Client: How does the starting design sit on its target, a TfoX N-terminal domain-containing protein from Pseudomonadota?

Target: MSTTDSGFADYCCELLASLGPCHAKRMFGGWGISCDGLTVAVIADLGDGDTLWLKASADNRAIYEAEGCKRFVYTAKGEPRGMNYYSAPADAMESPALMRDWAQLAWQAALAARKPPSAKARKKSVPGRPKPV

Starting minibinder: GFEEFIDIVVKEFGPEYKSYGELLLKNMSPEFRKMAEEVLEARRNGNPAYAALLLDFMDKLKALAAQ

Co-folded model of the target and the binder:
Amino acid sequence: MSTTDSGFADYCCELLASLGPCHAKRMFGGWGISCDGLTVAVIADLGDGDTLWLKASADNRAIYEAEGCKRFVYTAKGEPRGMNYYSAPADAMESPALMRDWAQLAWQAALAARKPPSAKARKKSVPGRPKPV
Amino acid sequence: GFEEFIDIVVKEFGPEYKSYGELLLKNMSPEFRKMAEEVLEARRNGNPAYAALLLDFMDKLKALAAQ
């Protein structure tokens, strides 16, 4: 399955369905996955084949690192550069049930990236509708 | 520069997203300029990080617009 094939992107949306309906958007060289208009993941091939990269935050990246997930690292102008995305654990890729807790980490990161200040318990204020995108 | 970035946003997200490019012009901090340049370089070079870079940029613009 390649980054140009919607089958993998559709499967990734199914894995993340505990968040509600997710939308996969084809982009140049990969896919973005959103739930309620917030980016929760990307699909990109950084050298090991098509990979689901879950959004992380400063608050939760250590959880991915403790599990041994790969950080999203790319090369630009001869330099490695990291982003706050981590590869989904291999067992989480097996079913939505195994993905559920990881999907929640990605959702918390998406909320943190969107909200302005001091909204630590505001995820219920994000409606389950696609309207903001 | 920024005209090229607006063209990319419209190409990737559709013409209704032109206002995010205009928001960029209004809020062109050194940070936003650097991020936009990284998106443009990634697009030109076929860098596989392009989608993540653009989505992160757009998320920051949406967060700014929500304030």

Consultant: All structures and outcomes here are a model's predictions, unverified by experiment. The binder's fourth helix lies across the target's strands. Its alanines and leucines from 49 to 55 meet target Met27, Val42, Phe72, Tyr74 and Met83, while its Asp56 and Asp59 pair with target Lys55. Helices one and three add further contacts.

Client: In the first trial, does E41D/A49Y/L53M/D59Q reduce affinity?

Consultant: Yes, predicted affinity falls sharply, and no reliable pose emerges. In the parent, the best design so far, binder Ala49 and Leu53 touch target Tyr74, while Glu41 and Asp59 form salt bridges. Crowding or lost charge could be responsible, but no single swap can be blamed.

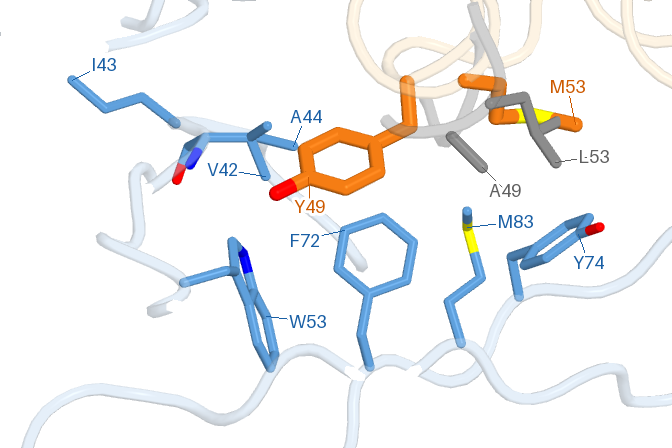
A49Y and L53M overlaid on the parent's pose near target Phe72, Tyr74 and Met83, with old side chains gray, new ones orange and target residues blue. The close-ups each come from a single predicted structure, whose polar contacts are dashed; the text counts only contacts that most of the models share.

Client: A51T: keep or toss?

Consultant: Either; predicted binding is about the same, so the parent stays. Alanine touches target Met27. Threonine also reaches Gly30 and Trp31 and hydrogen-bonds to the target's backbone. There seems to be room here, though the extra contacts bring no clear benefit.

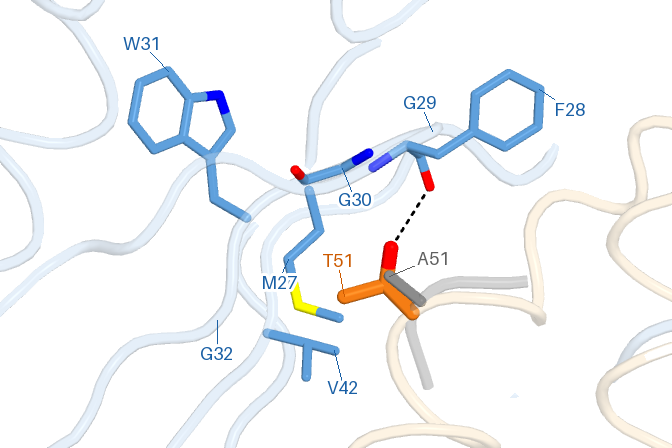
A51T beside target Met27, Phe28, Gly30 and Trp31.

Client: With K62I, does the binder become less sticky?

Consultant: No, it is predicted to be stickier, and becomes the parent. Lysine only grazes target Gly37, whereas isoleucine rests against target Arg114. Binder Asp59 also gains a salt bridge to that arginine and contact with Ala113. Removing a positive charge probably makes this patch more welcoming to arginine.

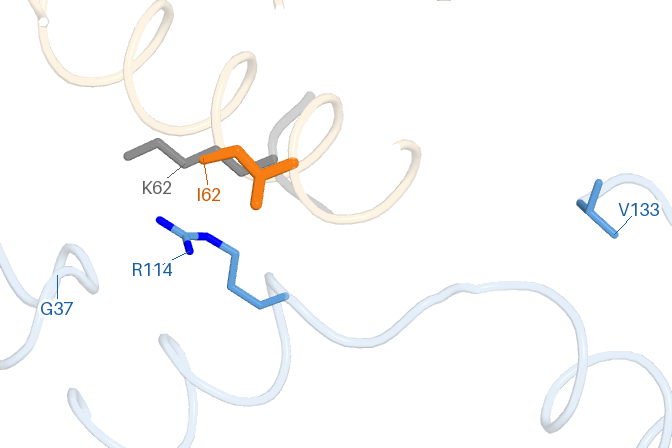
K62I with target Gly37 and Arg114.

Client: Should R43I keep, gain or lose binding?

Consultant: It is expected to keep it, and the parent stands. Both side chains lie against target Phe28, suggesting that this contact needs a carbon surface more than a charge.

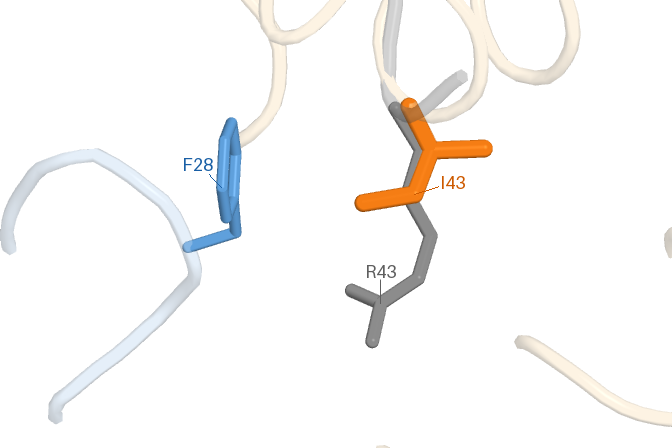
R43I next to target Phe28.

Client: Does R43H/A49P/L53R/I62D lower affinity?

Consultant: Yes, computed affinity drops steeply, leaving no trustworthy pose. The original residues touch target Phe28, Phe72, Tyr74, Met83 and Arg114. Two nonpolar contacts become charged, and proline can strain a helix, but these effects cannot be separated.

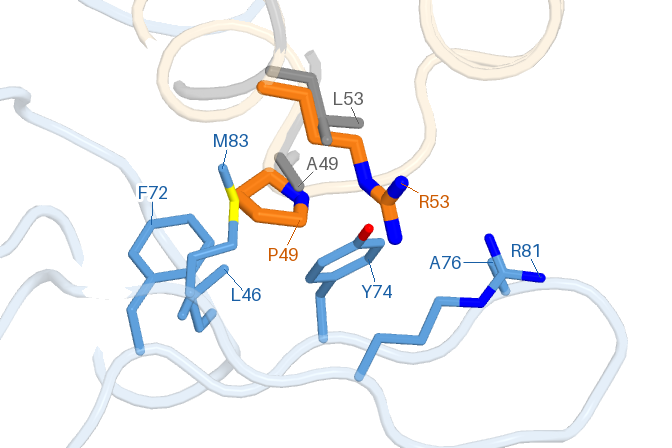
A49P and L53R overlaid on the parent's pose near target Phe72, Tyr74 and Met83.

Client: Is E41D alone one to keep or toss?

Consultant: Either, as modelled binding hardly moves; we stay with the parent. Glutamate leans on target Lys77, which the shorter aspartate scarcely reaches. That contact appears dispensable.

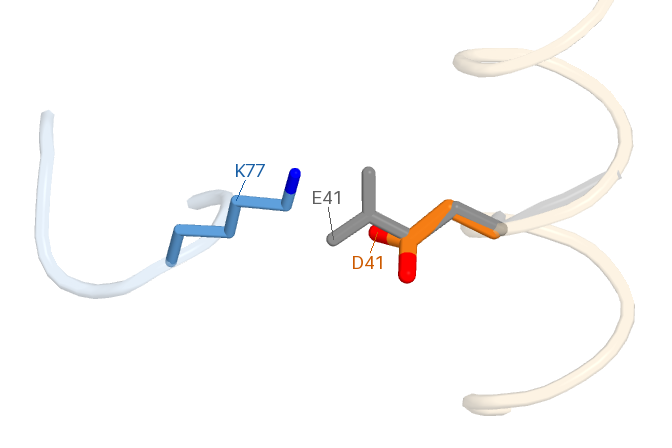
E41D near target Lys77.

Client: Is the A49G variant less sticky?

Consultant: No, it is predicted to be about equally sticky, and is not adopted. Without alanine's methyl group, contact with target Phe72 and Tyr74 fades. Binder Asn47 picks up Tyr74, and binder Glu12 gains contacts with target Met27 and Phe28, which may compensate.

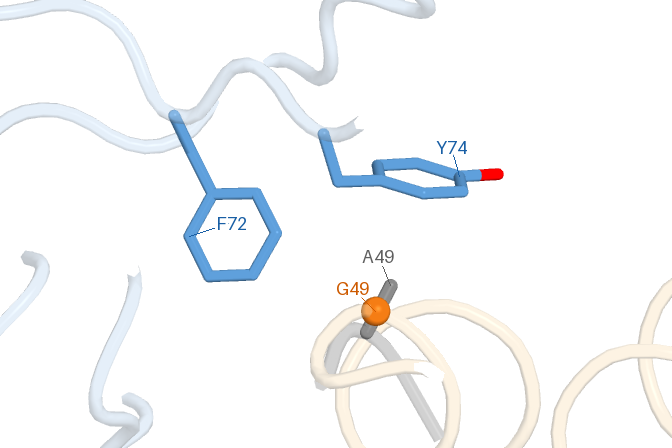
A49G facing target Phe72 and Tyr74.

Client: What is expected of A52L: binding kept, gained or lost?

Consultant: It is predicted to lose binding, so alanine stays. Leucine meets the same target residues, Val42, Phe72, Met83 and Tyr85, but binder Asp56 no longer packs against Tyr85. Alanine probably fills this space already, so extra bulk disturbs its neighbours.

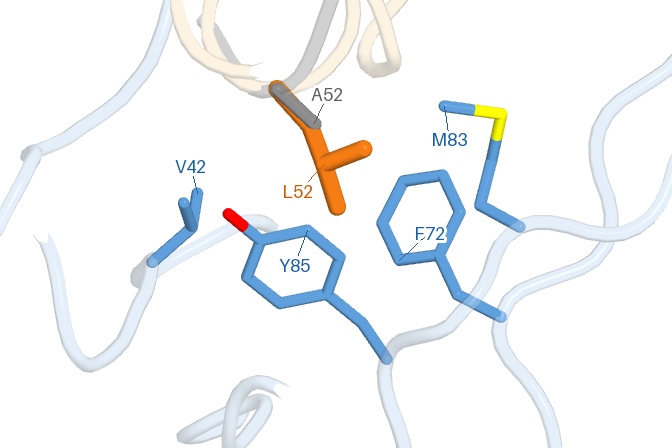
A52L among target Val42, Phe72, Met83 and Tyr85.

Client: Does A49V weaken affinity?

Consultant: Yes, modelled affinity decreases, and the swap is dropped. Valine still touches target Phe72 and Tyr74, but binder Asn47 loses its hydrogen bond to the backbone of target Thr75, and binder Ala52 loses target Tyr85. Since glycine is tolerated, I infer that this spot has little room for a branched side chain.

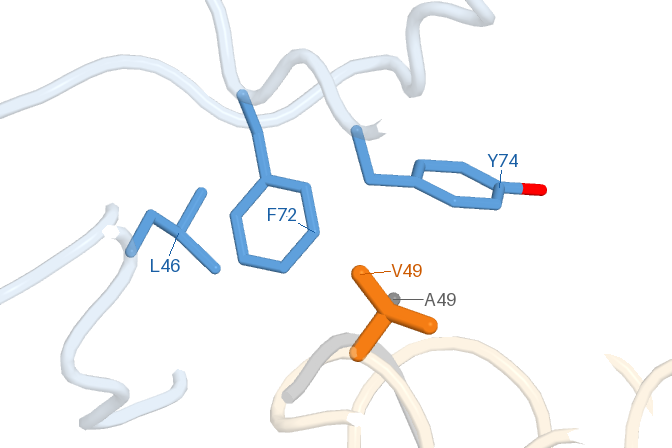
A49V with target Leu46, Phe72 and Tyr74.

Client: Keep or toss L55Q?

Consultant: Toss; predicted binding worsens. The binder's leucine spans target Met27 and Thr39. Glutamine hydrogen-bonds to Thr39 but gives up Met27, and binder Ile62 comes away from target Arg114. A polar bond seems a poor trade for hydrophobic packing here.

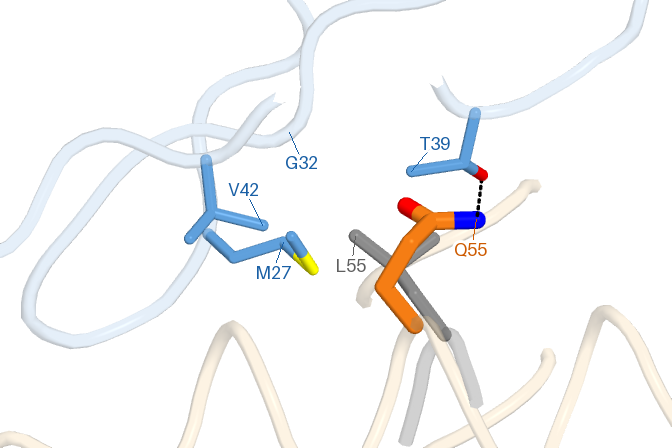
L55Q near target Met27, Thr39 and Val42.

Client: Does F13L cost any stickiness?

Consultant: No, the prediction is stickier, making this the new parent. Phenylalanine lies against target Lys25, while leucine only brushes Lys25 and Met27. Binder Glu12 trades a backbone hydrogen bond with Lys25 for a bond to the backbone of target Phe28, and packs against Met27. The smaller residue may let helix one settle better, though similar Glu12 contacts bring no gain with A49G.

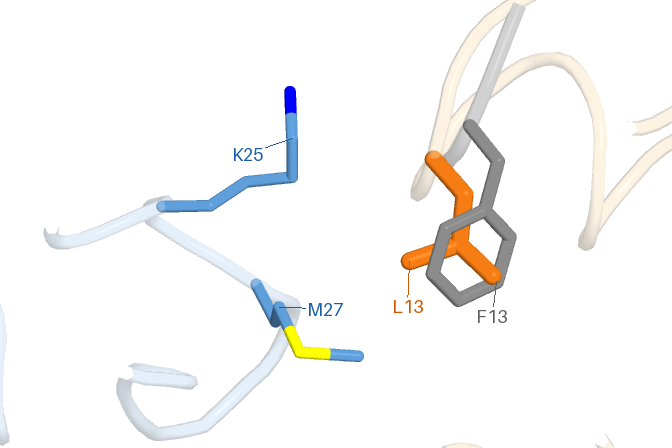
F13L beside target Lys25 and Met27.

Client: On this parent, would E41D keep, gain or lose binding?

Consultant: It is predicted to keep it, and glutamate remains. Shortening the side chain again nearly removes contact with target Lys77, with little apparent cost.

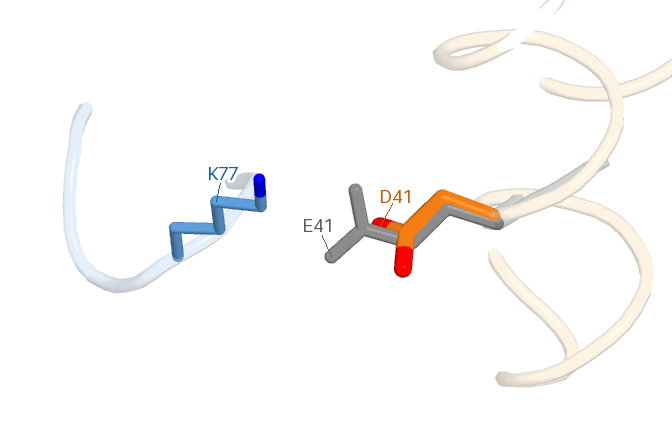
E41D and target Lys77.

Client: Does K34R reduce affinity?

Consultant: No, computed affinity holds steady, and the parent is retained. The swap preserves the positive charge on helix three, and neither residue has lasting contact with the target.

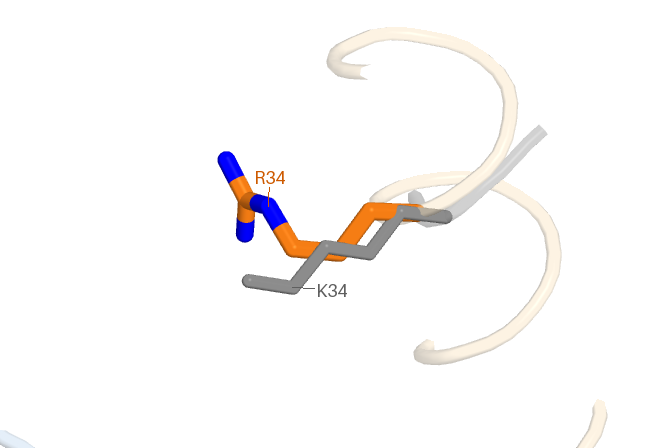
K34R, with no target residue close enough to be drawn.

Client: And E38Q, keep or toss?

Consultant: Either; predicted binding is essentially unaffected, so it is not carried forward. Glutamate forms a salt bridge with target Arg81, which neutral glutamine hardly touches. The bridge may be worth little because water competes for both charges.

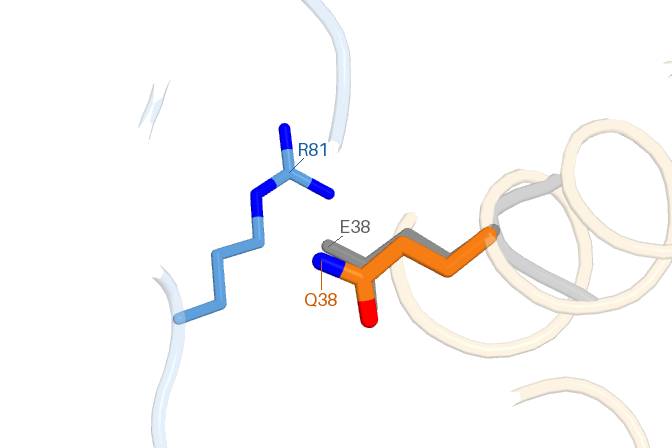
E38Q near target Arg81.

Client: Does E38L make the binder less sticky?

Consultant: No, it is modelled as similarly sticky, and the parent stands. Leucine exchanges the same bridge for glancing contact with target Tyr74 and Arg81. This position appears not to need a charge.

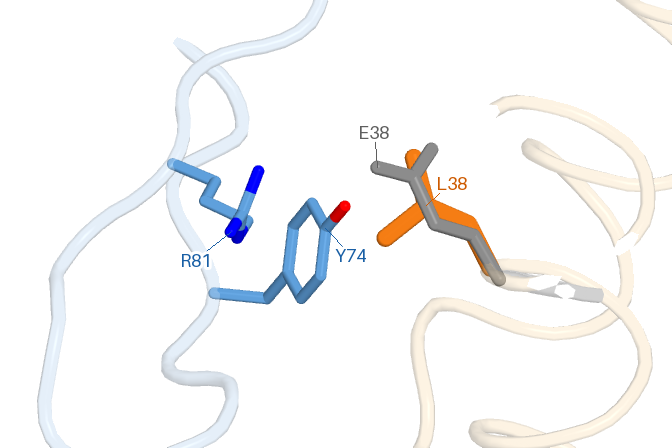
E38L with target Tyr74 and Arg81.

Client: Is L53V likely to keep, gain or lose binding?

Consultant: The prediction is a loss, so leucine stays. Valine still meets target Tyr74 and Met83, but binder Ala52 and Asp56 both lose target Tyr85, including Asp56's hydrogen bond. Valine is shorter and less suited to helices, and may seat this stretch less well.

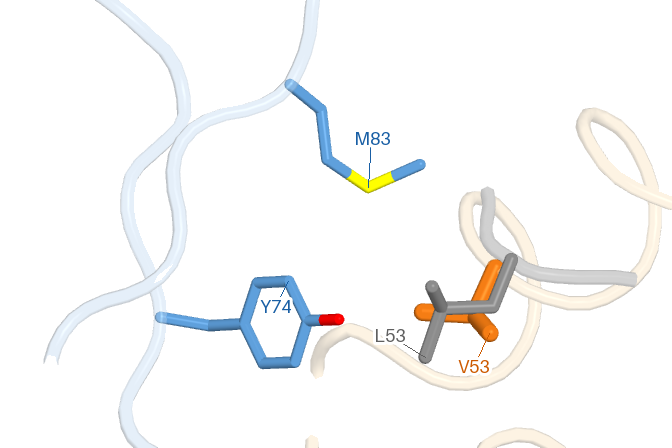
L53V against target Tyr74 and Met83.

Client: Does L24F/E38L/E41Q/A51V reduce affinity?

Consultant: No, predicted affinity increases, and all four swaps enter the parent. Binder Val51 keeps alanine's contact with target Met27 and adds Gly30 and Val42, although binder Ala52 loses Val42. Binder Leu38 and Gln41 largely let go of target Arg81 and Lys77, and position 24 has no stable target contact before or after. Valine's packing is a plausible contributor, but it is never tested alone, and threonine's added contacts there bring no gain.

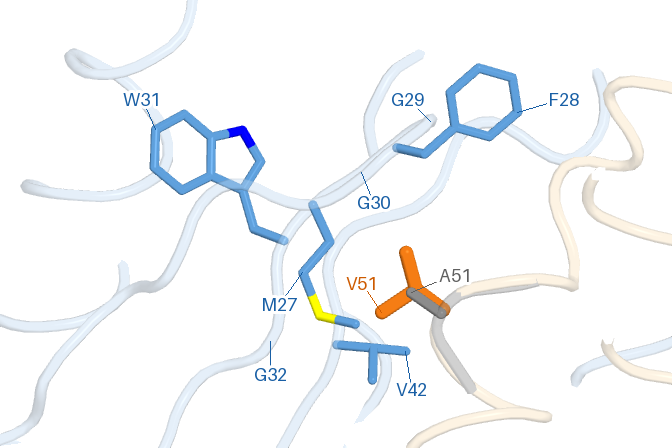
A51V among target Met27, Gly30 and Val42.

Client: D59Y: keep or toss?

Consultant: Toss; predicted binding is far worse, with no dependable pose. The binder's aspartate bridges target Lys55 and Arg114 and touches Ala113. Tyrosine removes the negative charge and adds a large ring, either of which could disrupt this positive patch.

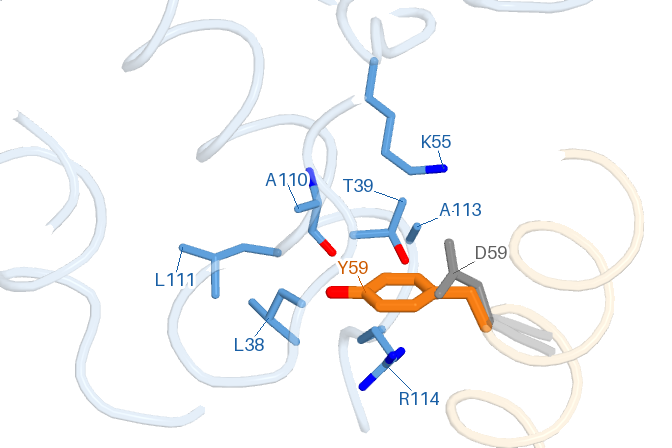
D59Y overlaid on the parent's pose near target Lys55, Ala113 and Arg114.

Client: Is the binder less sticky with S29T?

Consultant: No, predicted stickiness is about level, and serine stays. Neither version of this loop residue holds on to the target. Binder Asp56 loses its packing against target Met83, without evident cost.

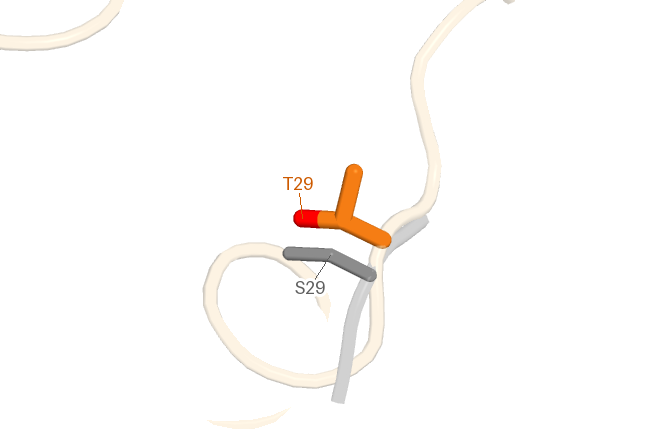
S29T, with no target residue near enough to be shown.

Client: Which design comes out best?

Consultant: The one carrying F13L/L24F/E38L/E41Q/A51V/K62I. Its modelled interface is confident, and it is predicted to bind far better than the start.

Final sequence: GFEEFIDIVVKELGPEYKSYGELFLKNMSPEFRKMAELVLQARRNGNPAYVALLLDFMDKLIALAAQ

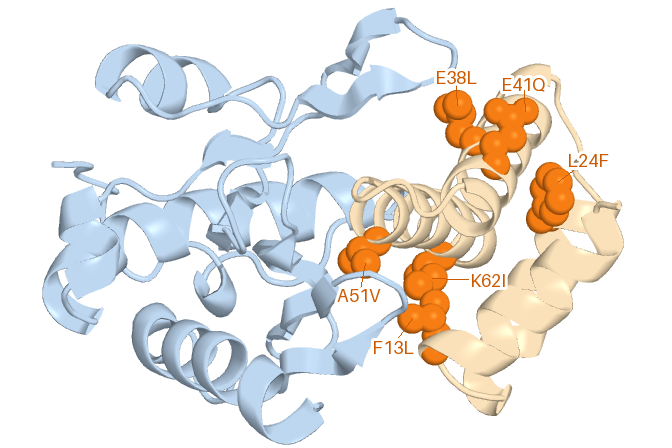
The whole final complex, with the target pale blue, the binder pale orange and side chains that differ from the start as orange spheres.

Client: So what does this target want from a binder?

Consultant: The predictions favor a closely fitted fourth helix. That means small residues at binder positions 49 and 52, against target Phe72, Tyr74 and Met83, and leucines at 53 and 55, covering target Tyr74 and Met27. Position 51 has room for valine or threonine.

They also favor acids facing the target's positive patch: binder Asp59 between target Lys55 and Arg114, and binder Asp56, never varied here, beside target Lys55 and Tyr85. Nonpolar isoleucine is preferred to lysine at binder position 62, and leucine to phenylalanine at 13. The binder's charges at 38, 41 and 43 appear optional.

The changes to avoid are extra bulk at 49 or 52, valine at 53, polar glutamine at 55 and tyrosine in place of the acid at 59.